The target was a heme NO-binding domain-containing protein from Natrialbaceae.

Target sequence: MHGIIHKTLKEYVIAKTDEETWGAIVDQADIEPTLYLPVSSYDDAEVEAILKTLSSMAVQKRRQIERDLGRALAPELLSTFSAHVRGDGDLFEVLERLESIVESVDTTTNANALPTVSGTRESADCVRVTYCTHRERCYCGLAQGILEGMANVFETEATVIETACVADGDETCAFRVEQD

Starting minibinder sequence: NSLEKLIELAKKIIKALQNGDEEEFEKNRKKFNKVAKKVSSKYVLAIILALIAYIVFPSHHHHQ

This is the structural model for those sequences.
């Protein structure tokens, strides 16, 4: 995973608790304290160890921690690539275009660098989102949180409902994004 | 057209991330932001969401 994830996770923990608690998490996870560079790549095992330790110490479900992280990541990543991420955008129109855009970006590299994603319009007020990755762990909570964070950035009153999860034995993570 | 240029810049950004090349990443990110002002926001945002999907959920961890 790229260091922006680790940086955001650190900021999330410090904001909820303090730097001393972050230090304890790092010590218990047996990882080197480091400055996370947003574009640098780090072993997935490091994020995994942090999330596991945080879940244990906070007595909170791993899924909810992933969801909170995803809600924090969405605005950070949007601001990285665009100065004007809100305004005239329609979240559901964006989600519908995701599959074709991912295909356009991925087919040129011919490297399968991107996960398989889809956004299918089910009604005027509903889009079904699916994603599939070959990761050891699917991070469905993180995906849910990113969708919720996107809705927040678009100022869209939407509910994100999980309808399938790899952790439950399903083939993909799937969500229904419904406007309230 | 500007949409095709934006897609090409997104590919360069992904390649820079794959290589850990901060200089190429920043160069192309700045160009992306400049060109994005000329493209309909629904396409800009869809491309950004694809980049987020790459950053958060990459397909494989490579061993050389």
């Amino acid at each position: 995973m790229h260091g922006i994830i680790h940086k955001t996770l650190k900021e999330y923990v410090i904001a909820k608790t303090d730097e001393e608690t972050w230090g304890a998490i790092v010590d218990q996870a047996d990882i080197e304290p480091t400055l996370y560079l947003p574009v640098s790549s780090y072993d997935d095992a490091e994020v995994e160890a942090i999330l596991k330790t945080l879940s244990s110490m906070a007595v909170q479900k791993r899924r909810q921690i992933e969801r909170d992280l995803g809600r924090a990541l969405a605005p950070e990543l949007l601001s990285t690539f665009s100065a004007h991420v809100r305004g005239d955008g329609d979240l559901f129109e964006v989600l519908e275009r995701l599959e074709s855009i991912v295909e356009s970006v991925d087919t040129t590299t011919n490297a399968n660098a991107l996960p398989t994603v889809s956004g299918t319009r089910e009604s005027a007020d509903c889009v079904r989102v699916t994603y599939c990755t070959h990761r050891e762990r699917c991070y469905c909570g993180l995906a849910q949180g990113i969708l919720e964070g996107m809705a927040n950035v678009f100022e869209t009153e939407a509910t994100v409902i999980e309808t399938a999860c790899v952790a439950d034995g399903d083939e993909t993570c799937a969500f229904r994004v419904e406007q309230d | 057209n500007s949409l095709e240029k934006l897609i090409e810049l997104a590919k360069k950004i992904i390649k820079a991330l794959q290589n850990g090349d901060e200089e190429e990443f920043e160069k192309n990110r700045k160009k992306f932001n400049k060109v994005a002002k000329k493209v309909s926001s629904k396409y800009v945002l869809a491309i950004i969401l694809a980049l987020i999907a790459y950053i958060v959920f990459p397909s494989h961890h490579h061993h050389q």

All structures and changes in binding were computed predictions, not measurements.

## Variant 1: L45Y/I47M

In binder helix 3, L45 lay against target V94 and F154, and I47 against I101. Substituting both left the ranking essentially unchanged, so the starting design remained the parent, to be replaced only by a higher-ranking variant. Y45 added hydrogen bonds to the target backbone at R86 and G87, and M47 reached V105, without predicted benefit.

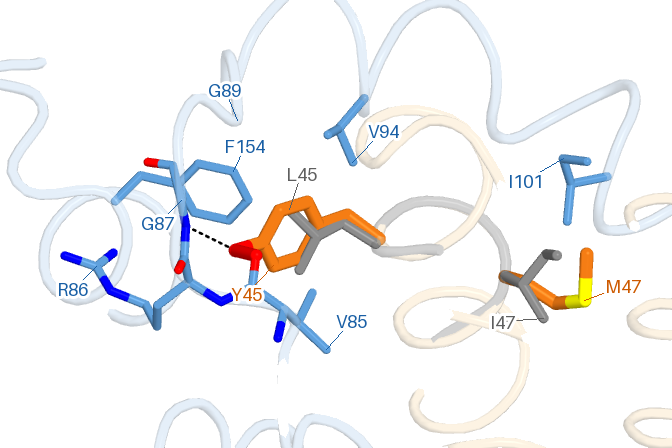
L45Y/I47M near target R86, G87, V94, I101 and F154, with old side chains gray, new ones orange and target residues blue. Each close-up shows one of several predicted models, with close polar atoms joined by dashes; the text goes by what most predictions agree on, which may be fewer bonds.

## Variant 2: F32T/V56L

Binder F32, in helix 2, touched target F81, while V56, in helix 3, met L142 and I146. The pair brought a large predicted loss. T32 scarcely reached F81, L56 kept its partners, and the binder shifted. Lost aromatic packing or crowding by leucine could have been responsible.

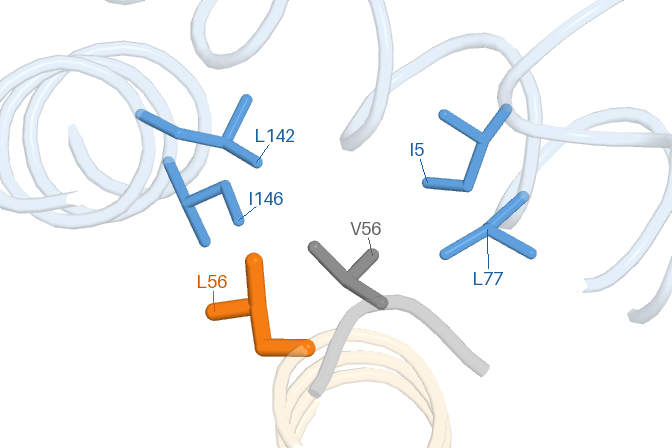
V56L among target I5, L77, L142 and I146.

## Variant 3: I48V/H60F

I48, in helix 3, rested on target L78 and F81, while H60, in the binder's tail, grazed H134. This variant ranked level with the parent. V48 kept both partners and added target A83, and F60 settled against H134, suggesting that a slightly smaller residue could serve at 48.

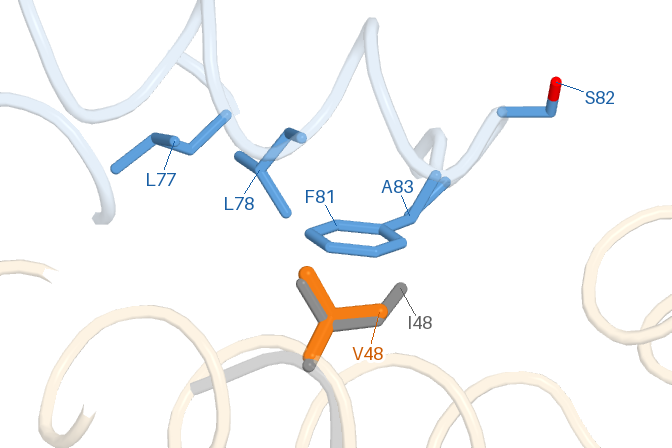
I48V beside target L78, F81 and A83.

## Variant 4: I13Q/L51S/V56D

Binder I13 (helix 1) and L51 (helix 3) both contacted target F81, and V56 contacted L142 and I146. The variant ranked far lower and could not be placed reliably on the target. Polar side chains probably suited these hydrophobic patches poorly, since burying them costs their interactions with water.

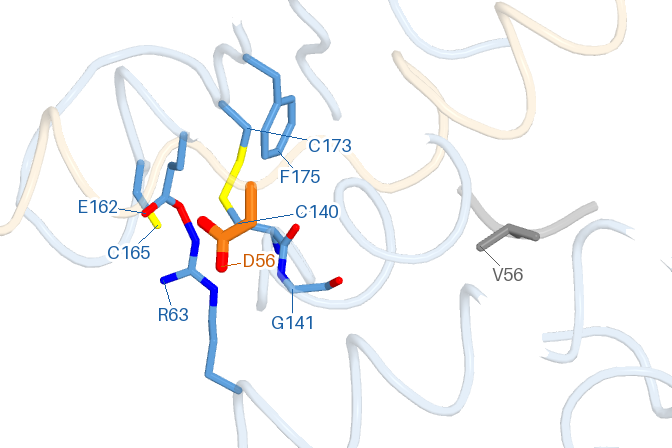
V56D, with the variant overlaid on the parent's pose and target R63, C140, E162 and F175 drawn.

## Variant 5: P58G/S59K

In the binder's tail, P58 only brushed target A113, T133 and R135, while S59 touched A113 and hydrogen-bonded to the N112 backbone. The substitutions were predicted to stabilize the complex, and this variant became the parent.

The G58 backbone now bonded to target R135, while K59 formed a backbone-to-backbone hydrogen bond with A113 and leaned on H134. Binder F57 and H60 gained bonds to target T133 and R135, respectively. Exchanging rigid proline for flexible glycine may have let the tail align these polar groups, though neither substitution was tried alone.

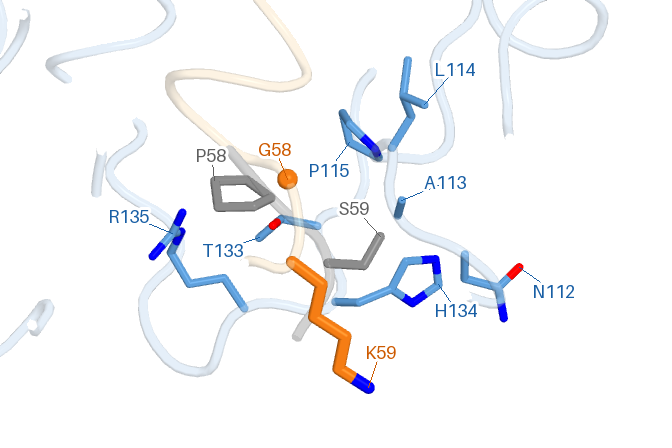
P58G/S59K beside target N112, A113, T133, H134 and R135.

## Variant 6: K15R/N33I/L45M

Binder K15 (helix 1) had no consistent partner, N33 (helix 2) touched target S82, and L45 touched V85, V94 and F154. A predicted gain followed, and all three substitutions were carried forward.

I33 spread across target F81, S82 and A83, M45 traded V85 for L78, and R15 only skimmed T107 and T109. Binder F32 also regained a contact with F81 that had lapsed in variant 5. Fuller hydrophobic packing in this region was a plausible cause.

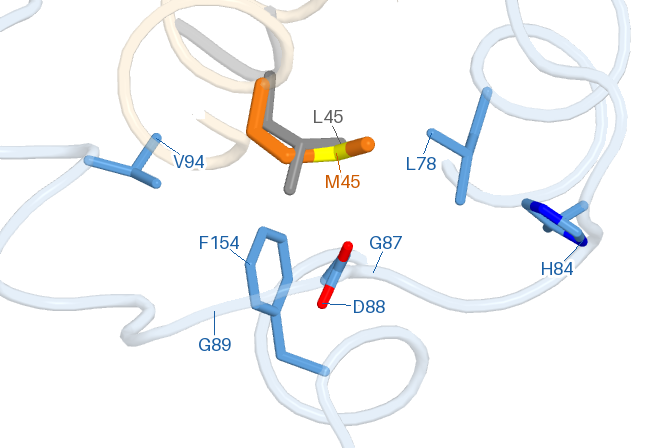
L45M near target L78, V94 and F154.

## Variant 7: R15K/S40P/S41P/Y43D

Early in helix 3, binder S41 met target D88 and Y43 met R97; binder R15 and S40 made little or no contact. The outcome was neither a predicted gain nor a loss. P41 stayed against D88, and D43 formed a salt bridge with R97, which perhaps only compensated for the tyrosine's packing.

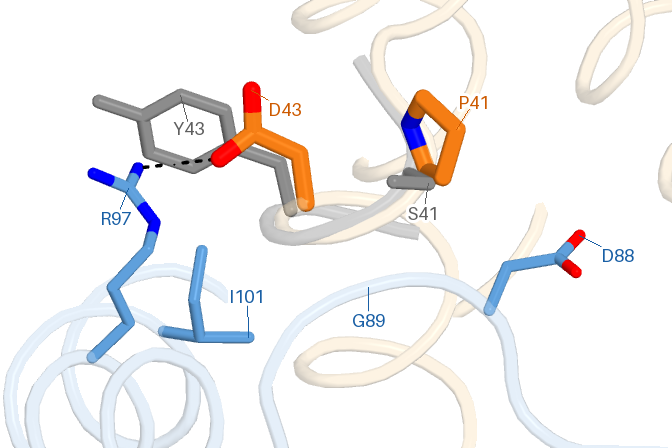
S41P/Y43D near target D88 and R97.

## Variant 8: I7W/I48V

I7, in binder helix 1, sat against target S104 and V105, and I48 against L78 and F81. Together the substitutions were predicted to destabilize the complex greatly. W7 added target I101, but binder A10 lost V105 and A50 lost V102. Since I48V had been tolerated in variant 3, on an earlier parent, the bulky tryptophan was the likelier cause.

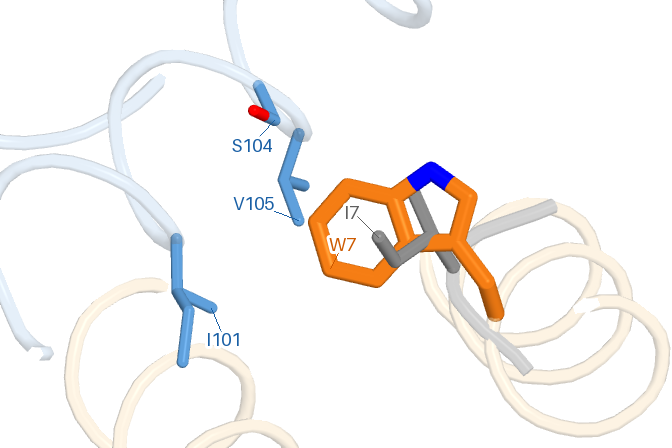
I7W beside target I101, S104 and V105.

## Variant 9: K11E/R29Q/F32Y/G58P

Binder K11 (helix 1) touched target V105 and T107, R29 (helix 2) bonded to the T80 backbone, F32 met F81, and G58 bonded to R135. This combination ranked far below the parent. Q29 and P58 lacked those hydrogen bonds, and E11 lost T107, while Y32 still met F81. Several separate losses may have added up.

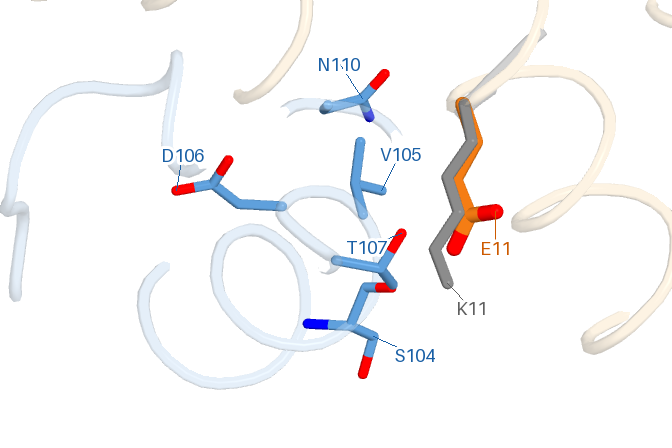
K11E near target S104, V105, D106 and T107.

## Variant 10: F25K/R29K

In binder helix 2, F25 spanned target V39 and F81, a turn from R29 and its bond to T80. The two lysines gave a predicted loss. K25 had no lasting contact, and K29 kept its packing without the hydrogen bond. Lysine apparently could not stand in for the aromatic ring, arginine's hydrogen-bonding tip, or both.

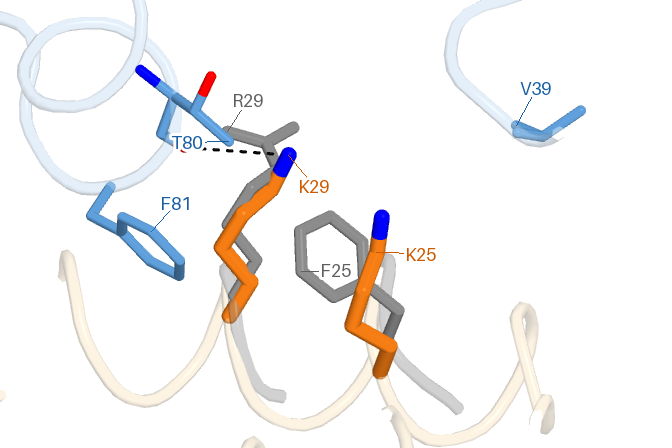
F25K/R29K with target V39, T80 and F81.

## Variant 11: Q18L/A50K

Binder Q18 (helix 1) hardly reached target A113, while A50 (helix 3) faced V102. The variant ranked lower. Yet L18 found target T109, and K50 gained a salt bridge with D106 and a bond to the P115 backbone. Binder I7 and A10 both lost V105, hinting that a long, charged residue in alanine's place disturbed nearby packing.

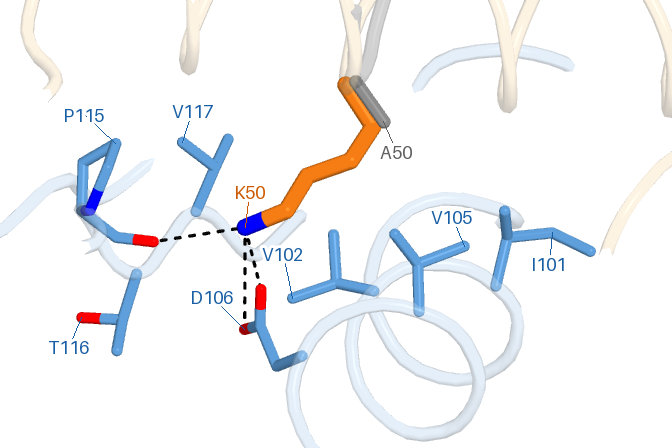
A50K among target V102, V105, D106 and P115.

## Variant 12: I14V/I33R/K42R

Binder I14 (helix 1) touched target V105, I33 covered F81 through A83, and K42 (helix 3) lay near the similarly charged R97. These substitutions were predicted to destabilize the complex. R33 bonded to the target backbone at S79 and T80, and R42 paired with E93, but binder I7, A46 and A53 each lost a hydrophobic contact. The polar gains seemingly did not repay that cost.

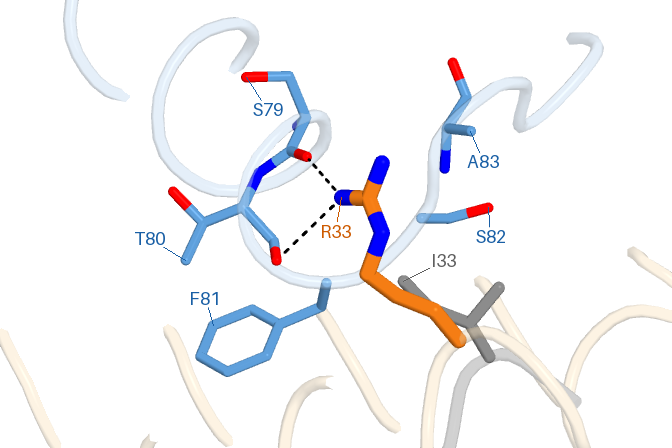
I33R beside target S79 through A83.

## Variant 13: I33N/G58P/H60D

Binder I33 lay over target F81, G58 bonded to R135, and H60 bonded to H2 and R135. The result was a predicted loss. N33 bonded to the target S82 backbone but left F81, P58 lost the bond to R135, and D60 found no regular partner. Undoing parts of variants 5 and 6 probably contributed.

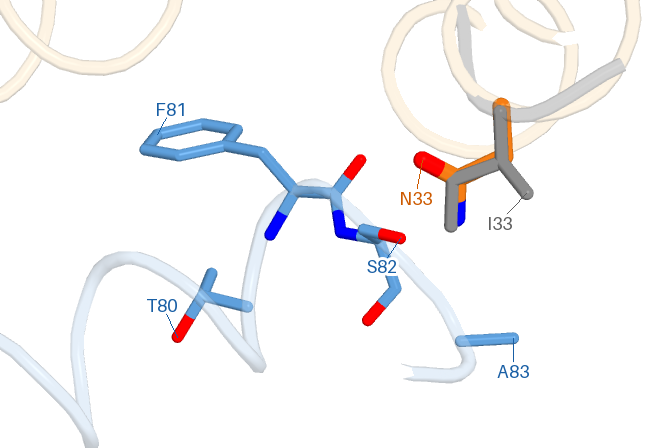
I33N beside target T80 through A83.

## Variant 14: R29H/I48F/L51K

Binder R29, I48 and L51 all bordered target F81. The predicted loss was large, and no dependable binding arrangement emerged, leaving no contacts to interpret. As in variant 4, a polar residue at 51 was suspect, though F48 may also have crowded the site.

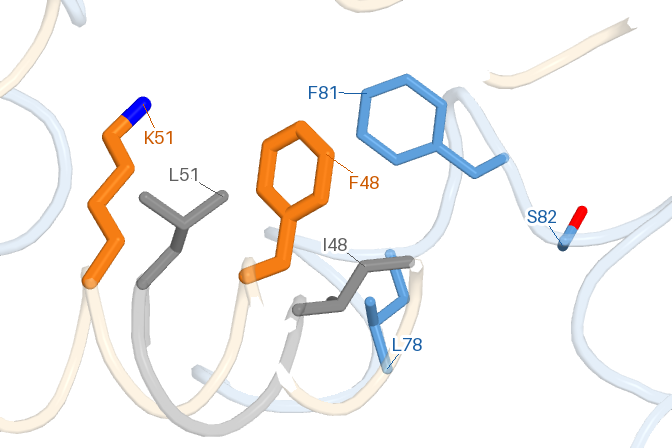
I48F/L51K with target L78, F81 and S82.

## Variant 15: S41P/H60E

Binder S41 touched target D88, while H60 engaged M1, H2 and R135. The ranking hardly moved. E60 made a salt bridge with R135 and hydrogen bonds to M1, H2 and the target's own S41. Repulsion from nearby target D44 may have offset them.

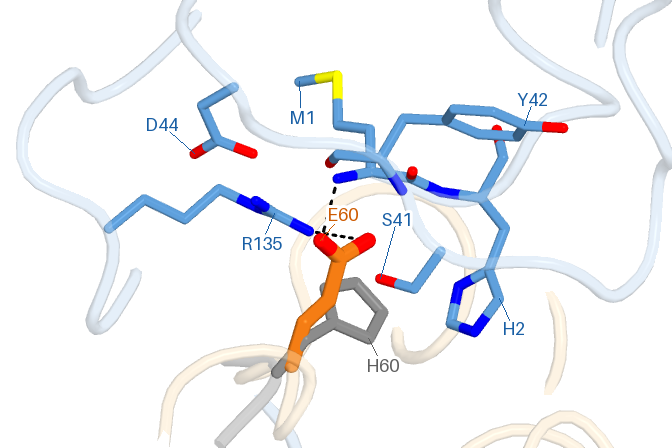
H60E among target M1, H2, S41, D44 and R135.

## Variant 16: K11R/S41P

Binder K11 lay along target V105 and T107, and binder S41 beside D88. This variant ranked alongside the parent. R11 bonded to the target S104 backbone but gave up T107, possibly an even exchange, while P41 again kept D88.

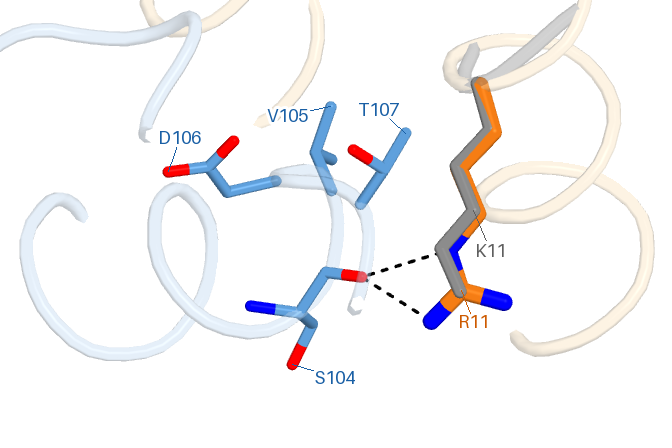
K11R near target S104, V105 and T107.

## Variant 17: L49F/H60R

L49, in binder helix 3, contacted target L98 and M150, and H60 bonded to H2 and R135. Predicted stability stayed about the same. F49 added target V94 and L95, while R60 moved to target S41. There appeared to be room for a ring at 49, with no clear reward.

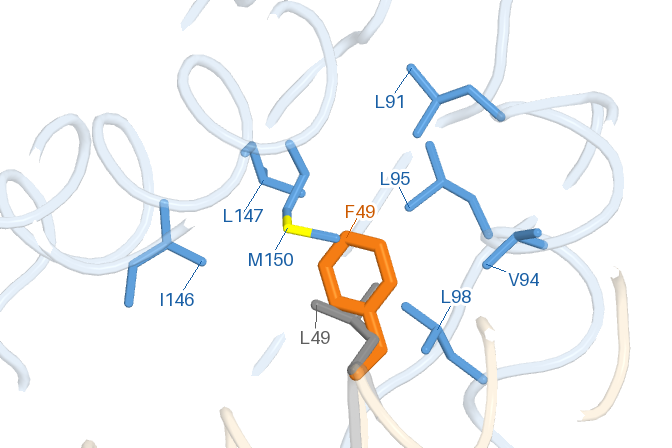
L49F among target V94, L95, L98 and M150.

## Variant 18: K11R/G20E/L51I/H60P

Binder K11 touched target V105 and T107, loop residue G20 grazed V39, L51 met F81, and H60 bonded to H2 and R135. The variant ranked higher and replaced the parent.

E20 lay against target S40 and S41, bonding to the latter's backbone. R11 bonded to the S104 backbone, I51 kept F81, and P60 made only faint contact. Binder I14 and Q18 also engaged target N110. Closer seating of helix 1 and its following loop may explain the predicted gain, but no single substitution could be credited.

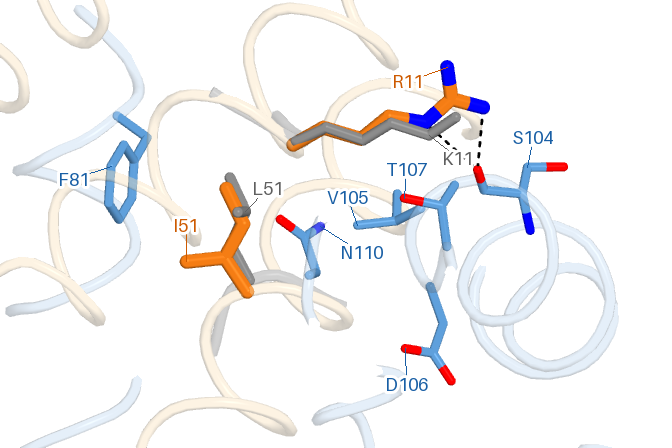
K11R/L51I with target F81, S104, V105, T107 and N110.

## What the predictions favored

Variant 18 was the best design and ranked far above the start, carrying K11R/K15R/G20E/N33I/L45M/L51I/P58G/S59K/H60P.

Final sequence: NSLEKLIELARKIIRALQNEDEEEFEKNRKKFIKVAKKVSSKYVMAIILAIIAYIVFGKPHHHQ

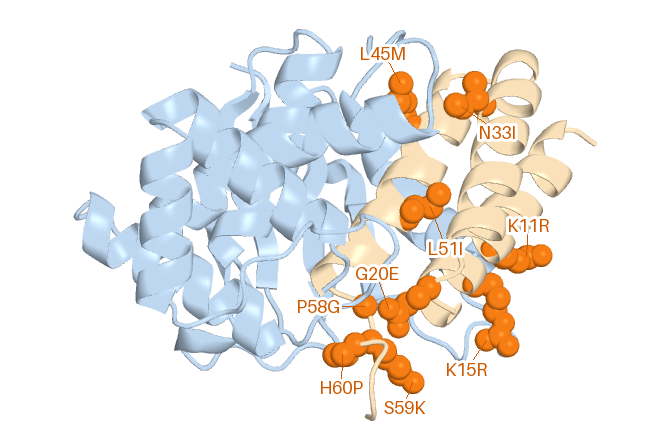
The final complex, with the target pale blue, the binder pale orange and side chains that differ from the start as orange spheres.

The predictions favored a hydrophobic helix 3, with binder M45, I48, L49, I52, V56 and F57 covering target residues such as L78, V94, L98, P115 and I146. They also favored enclosing target F81 with nonpolar side chains at binder positions 13, 25, 32, 33 and 51. Around this core, the best design hydrogen-bonded to the target backbone through R11, E20, R29 and K59, and to R135 through glycine at 58. Binder positions 41 and 60 tolerated some variety.

The changes to avoid, each seen only in combination, were polar residues in the hydrophobic patches, bulk at binder 7, lysine for the small A50, and a return to proline at 58. Added salt bridges brought no predicted gain, and variants that acquired them while losing several packing contacts ranked lower.